The target was the phosphomevalonate dehydratase small subunit.

Target sequence: MSKRSRRVVTYRCRGLVKGRAMGEALVSSRPISFLGGVDPSSGVIVERGHDLEGLSVAGKVLIIPHGKGSTVGSYVLYSLAKRGLAPSAIVTVKVDLMTLTGCVISGITLLDGVPREALADIKCRSRVEVDGFKGLLKVHLG

Starting minibinder sequence: DVEEKRAALVRMSKAGFLKTNGEWTPEGQRVLDQVAEILAGMSDEEVDRLYVNHVREEAKAAAQ

All structures and effects described here were computed, and none was measured experimentally.

## Round 1: K14E

K14E, in the binder's first helix, left predicted binding essentially unchanged. Lys14 had hydrogen-bonded through its backbone to target Tyr75, whereas Glu14 made no consistent contact. Apparently neither that bond nor the positive charge mattered much. Lys14 stayed.

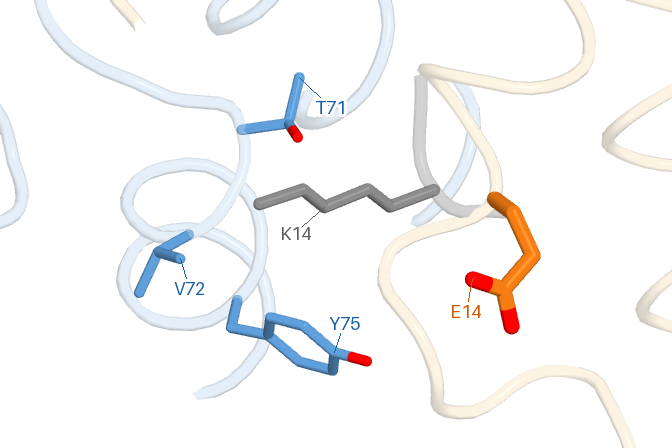
K14E, with the old side chain in gray, the new one in orange, and target Thr71, Val72 and Tyr75 in blue. In every panel, a dashed line is a polar contact in that particular model; a bond that most other predictions lack is treated as absent in the text.

## Round 2: E57H

With E57H in helix 3, the design ranked far worse. Glu57 had rested against target Lys68 and Gly69, hydrogen-bonding to the Gly69 backbone. Histidine kept the Gly69 interactions but lost Lys68, and binder Glu58 lost its bond to the target's Thr71 backbone. A carboxylate probably suited this lysine-bearing loop better, and Glu57 was retained.

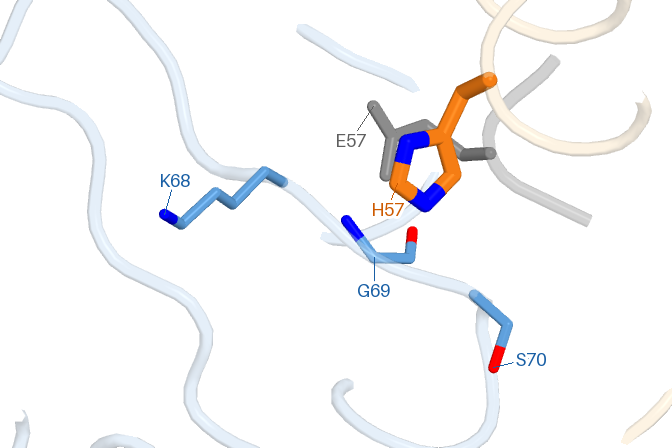
E57H beside target Lys68, Gly69 and Ser70.

## Round 3: N21L

The helix 1 substitution N21L came out ahead in the prediction and entered the working design. Asn21 had made no lasting contact, and leucine only grazed target Tyr75. However, binder Ser13 gained a hydrogen bond to target Thr101, and binder Thr20 settled against Tyr75. The benefit may therefore have been indirect, through better seating of the helix.

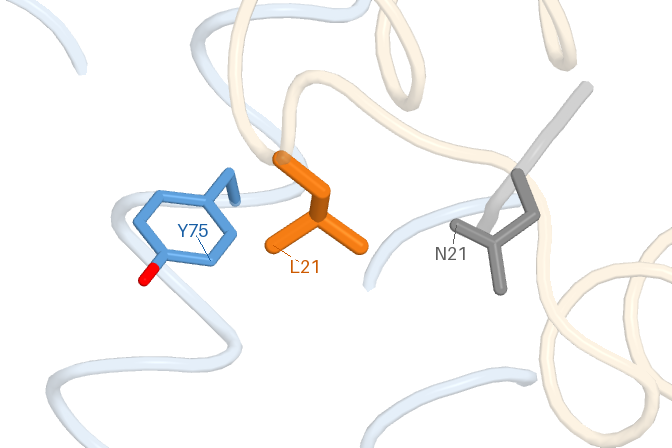
N21L near target Tyr75, with the old binder superimposed on the new pose.

## Round 4: T20V

Next door, T20V had a neutral predicted effect and was not kept. Valine, with a methyl in place of threonine's hydroxyl, still lay against target Tyr75, suggesting that shape sufficed for this contact. A new hydrogen bond from binder Arg49 to the target's Val95 backbone brought no evident advantage.

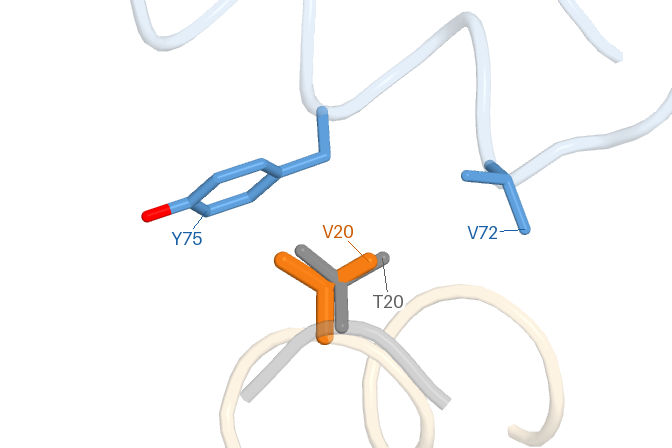
T20V with target Val72 and Tyr75.

## Round 5: L39I

L39I, in helix 2, ranked about level with the working design. Leucine had brushed target Leu100, and isoleucine lightly touched both Leu97 and Leu100. Other contacts shifted: binder Phe17 reached target Thr101, for example, while binder Met42 left target Leu16. With no net gain, Leu39 remained.

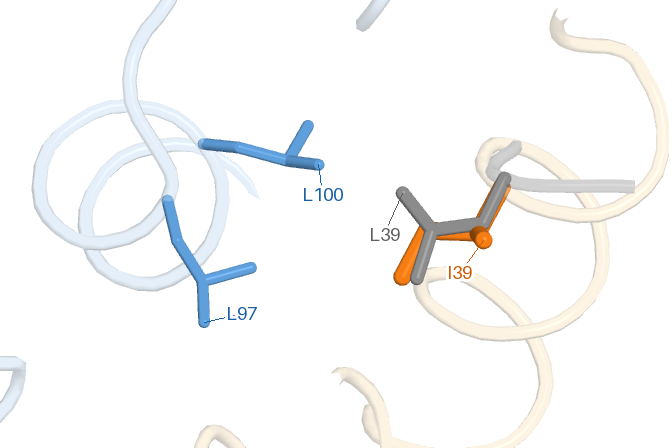
L39I alongside target Leu97 and Leu100.

## Round 6: H54Q

Predicted binding improved with H54Q in helix 3, and the substitution was carried forward. Histidine had leaned on target Ser70 and Leu97. Glutamine kept the Leu97 contact and hydrogen-bonded to the Gly69 backbone, its flexible amide plausibly fitting this loop better than a ring. Binder Glu58 also gained a hydrogen bond to target Thr71, as did binder Arg49 to the target's Val95 backbone.

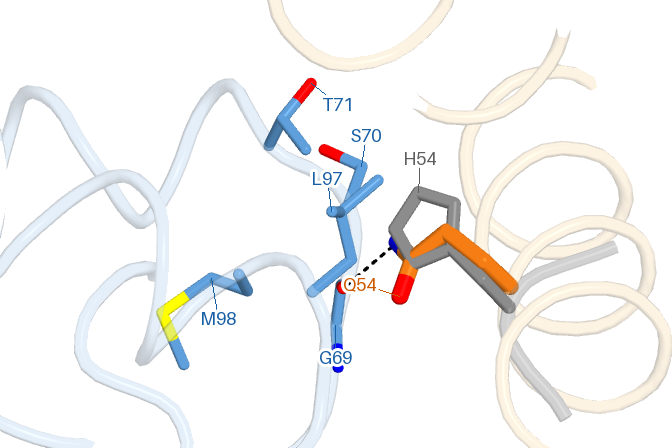
H54Q among target Gly69, Ser70, Thr71, Leu97 and Met98.

## Round 7: L50I

L50I, a turn earlier in helix 3, made no appreciable difference to the prediction. The side chain's contact moved from target Asp96 to Leu97, and binder Leu39 closed onto target Leu100. An aliphatic residue of equal size seemed acceptable, but the working design kept leucine.

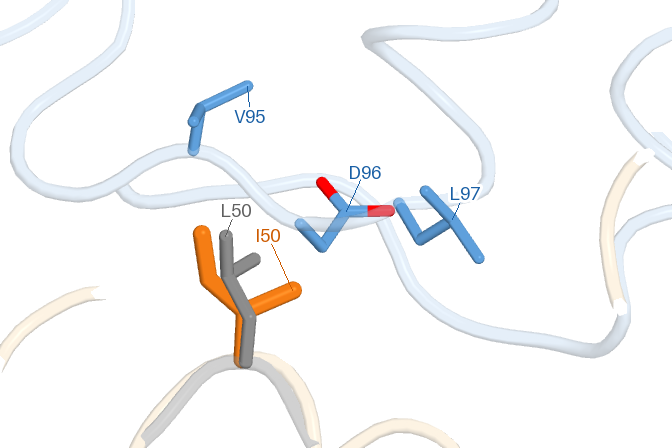
L50I next to target Val95, Asp96 and Leu97.

## Round 8: L50R

The predicted effect of L50R was negative, and it was dropped. In place of leucine's contact with target Asp96, arginine formed a salt bridge with Asp112 and a hydrogen bond to the Val95 backbone, which binder Arg49 released. It also brought positive charge close to target Arg14, while binder Met42 lost target Leu16. Repulsion and extra length may have outweighed the new polar interactions.

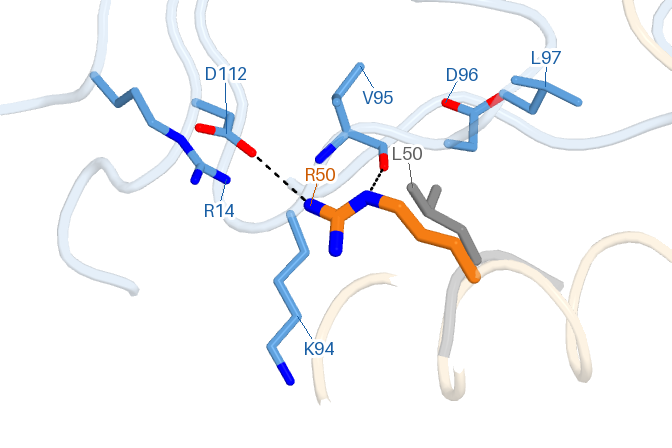
L50R with target Arg14, Val95, Asp96, Asp112 and their neighbours.

## Round 9: K60A

After K60A, late in helix 3, predicted binding was about the same. Neither lysine nor alanine engaged the target consistently, which probably explained the indifference. Lys60 was left in place.

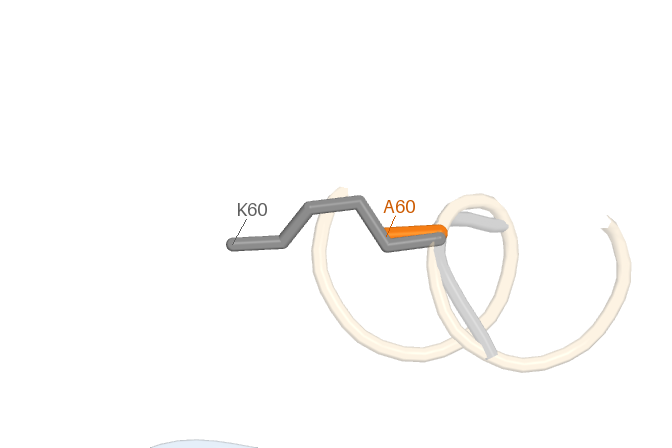
K60A, with no target residue near enough to be drawn.

## Round 10: R49F

R49F, also in helix 3, came out even in the prediction and was not adopted. Phenylalanine preserved arginine's packing against target Lys94 but not its hydrogen bond to the Val95 backbone. Either that bond was dispensable, or gains such as a bond from binder Glu58 to target Ser70 offset it.

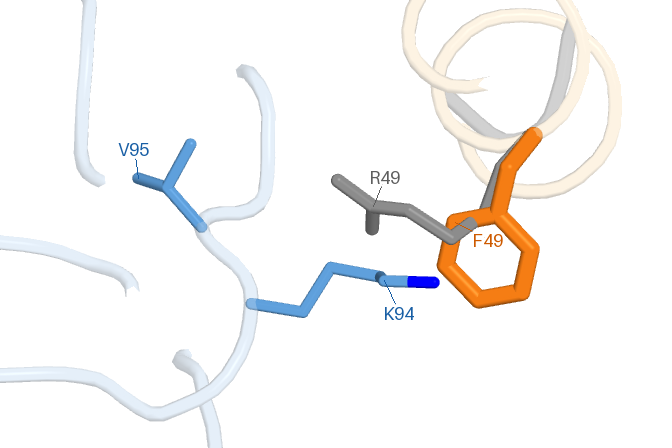
R49F beside target Lys94 and Val95.

## Round 11: G16Q

G16Q in helix 1 sharply reduced predicted binding. The Gly16 backbone had hydrogen-bonded to target Thr71, but glutamine held no stable contact. Along the same helix, Leu9 lost its packing on target Leu97, Met12 its backbone bond to Thr71, and Ser13 its bond to Thr101. Glycine, having no side chain, likely allowed a close approach that glutamine obstructed. Gly16 stayed.

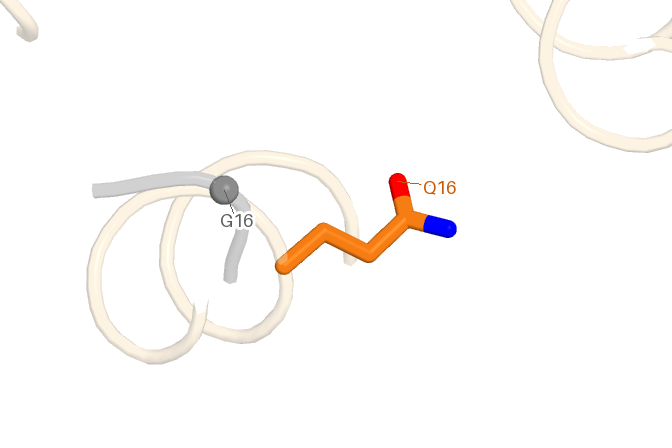
G16Q, with the old binder overlaid on the new pose and no target residue close enough to show.

## Round 12: R49G

The ranking hardly moved with R49G. Glycine gave up arginine's contacts with target Lys94 and Val95, while binder Glu58 again bonded to target Ser70. Tolerance of losing the whole side chain suggested that Arg49 contributed little overall, although it remained in the working design.

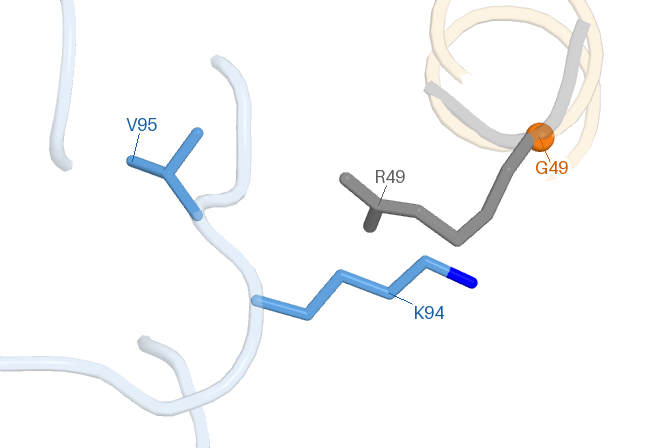
R49G near target Lys94 and Val95.

## Round 13: L50Y

L50Y came out far behind in the prediction and was discarded. Tyrosine exchanged leucine's contact with target Asp96 for packing on Val95 and a hydrogen bond to its backbone. Binder Arg49 lost its own Val95 bond, and binder Gly16 its bond to target Thr71. Taken with the isoleucine and arginine results, this suggested that position 50 accommodated larger, more polar side chains poorly, even when they found hydrogen-bond partners.

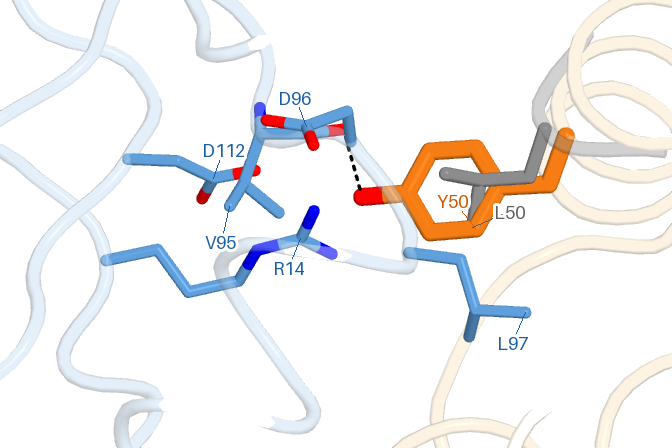
L50Y amid target Arg14, Val95, Asp96, Leu97 and Asp112.

## Round 14: R49V

For R49V the predicted effect was neutral, so arginine stayed. Valine lost the contacts with target Lys94 and Val95, but binder Glu46 formed a salt bridge with Lys94. The bond from binder Gly16 to target Thr71 disappeared here too, so its loss alone probably did not explain the L50Y or G16Q results.

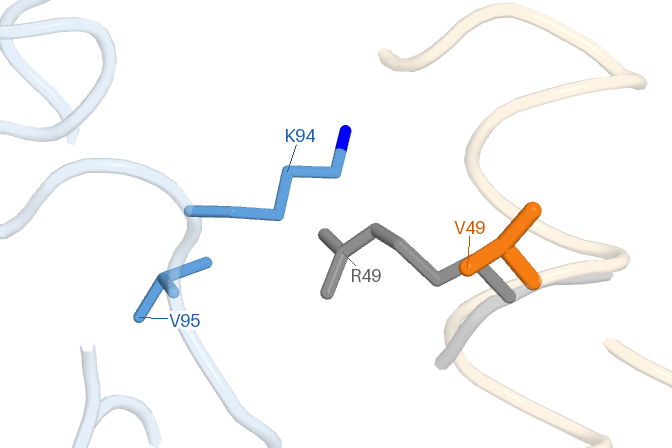
R49V with target Lys94 and Val95.

## Round 15: F17I

F17I, in helix 1, ranked better and joined the working design. Phenylalanine had contacted target Tyr75 and Ile105, whereas isoleucine sat against Thr101. Binder Ser13 shifted its packing from target Thr101 to Leu97, and binder Thr20 gained contact with target Tyr78 and a hydrogen bond to the Tyr75 backbone. The smaller hydrophobic side chain may have let its neighbours nestle closer to the target's helices.

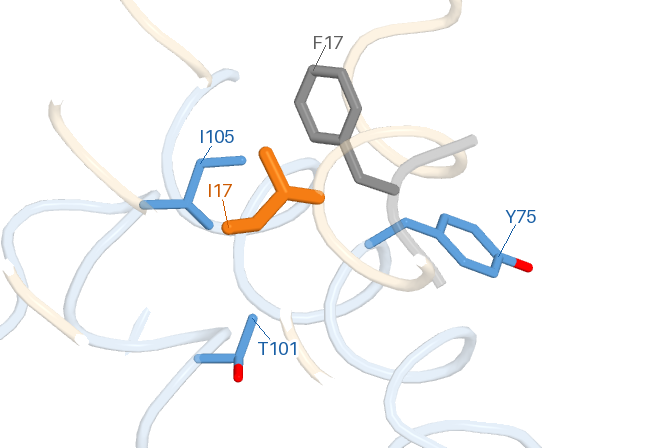
F17I among target Tyr75, Thr101 and Ile105.

## Round 16: V31Y

The helix 2 substitution V31Y ranked neither better nor worse and was set aside. Like valine, tyrosine lay against target Val104 and Ile105. Binder Ile17 gained an Ile105 contact as Leu21 lost one, and binder Thr20 lost its bond to target Tyr75. There seemed to be room for a ring, but no net reward.

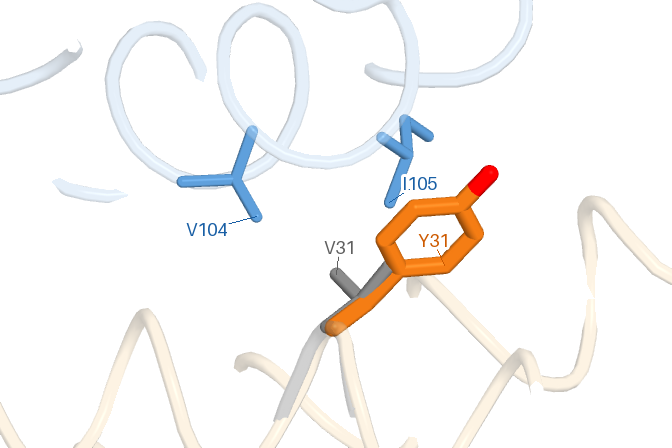
V31Y next to target Val104 and Ile105.

## Round 17: R49W

R49W left predicted binding much as it was. Arginine had been touching target Lys94, with their like charges close together. Tryptophan removed that pairing and contacted both Lys94 and His66, while binder Met42 lost target Leu16. Position 49 again appeared permissive, and Arg49 was retained.

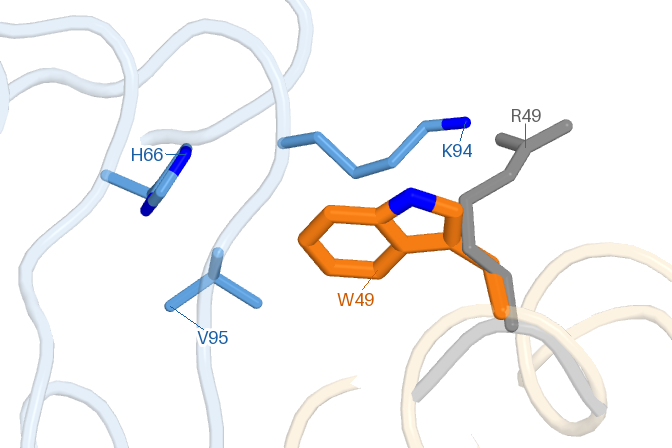
R49W alongside target His66, Lys94 and Val95.

## Round 18: I38Q

With I38Q in helix 2, the design came out level in the prediction. Glutamine maintained isoleucine's packing on target Leu16 and Leu100 and added a hydrogen bond to the Leu16 backbone. Binder Met42 lost its Leu16 contact, perhaps cancelling any benefit. Ile38 stayed.

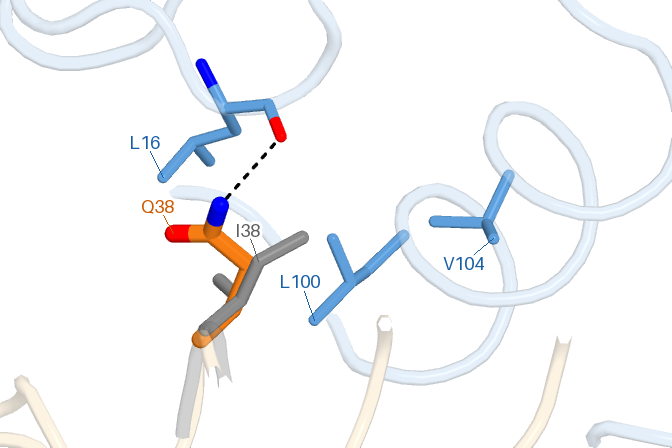
I38Q with target Leu16, Leu100 and Val104.

## The resulting design

The best design combined N21L, H54Q and F17I. It ranked far better than the start, and its interface was predicted with confidence.

Final sequence: DVEEKRAALVRMSKAGILKTLGEWTPEGQRVLDQVAEILAGMSDEEVDRLYVNQVREEAKAAAQ

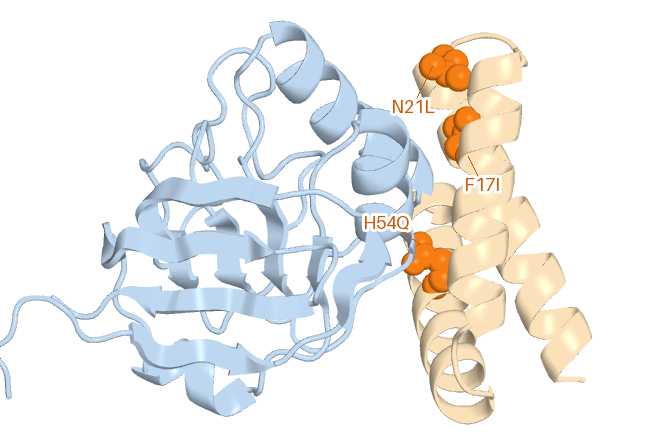
The whole final complex, with the target in pale blue, the binder in pale orange, and side chains differing from the start as orange spheres.

## What the target wanted from a binder

The predictions favored a closely seated first helix, with glycine at binder position 16, isoleucine over phenylalanine at 17, and leucine over asparagine at 21. In the final model, binder Met12 and Gly16 bonded through their backbones to target Thr71, Ser13 and Ile17 engaged target Thr101, and Thr20 and Leu21 covered target Tyr78 and Ile105. Helix 2 supplied mostly hydrophobic packing against target Leu16, Leu97, Leu100, Val104 and Ile105, and tolerated the substitutions tried at 31, 38 and 39.

In helix 3, the predictions favored flexible polar partners for the target's stretch from Lys68 to Thr71: glutamine at 54 and glutamate at 57, accompanied by Glu58, which was never varied. Position 50 did best with leucine or isoleucine, while 49 and 60, like 14 in helix 1, were indifferent to the changes tested. The choices to avoid, according to the models, were added bulk at 16, histidine at 57, and arginine or tyrosine at 50, even where a new hydrogen bond or salt bridge came with them.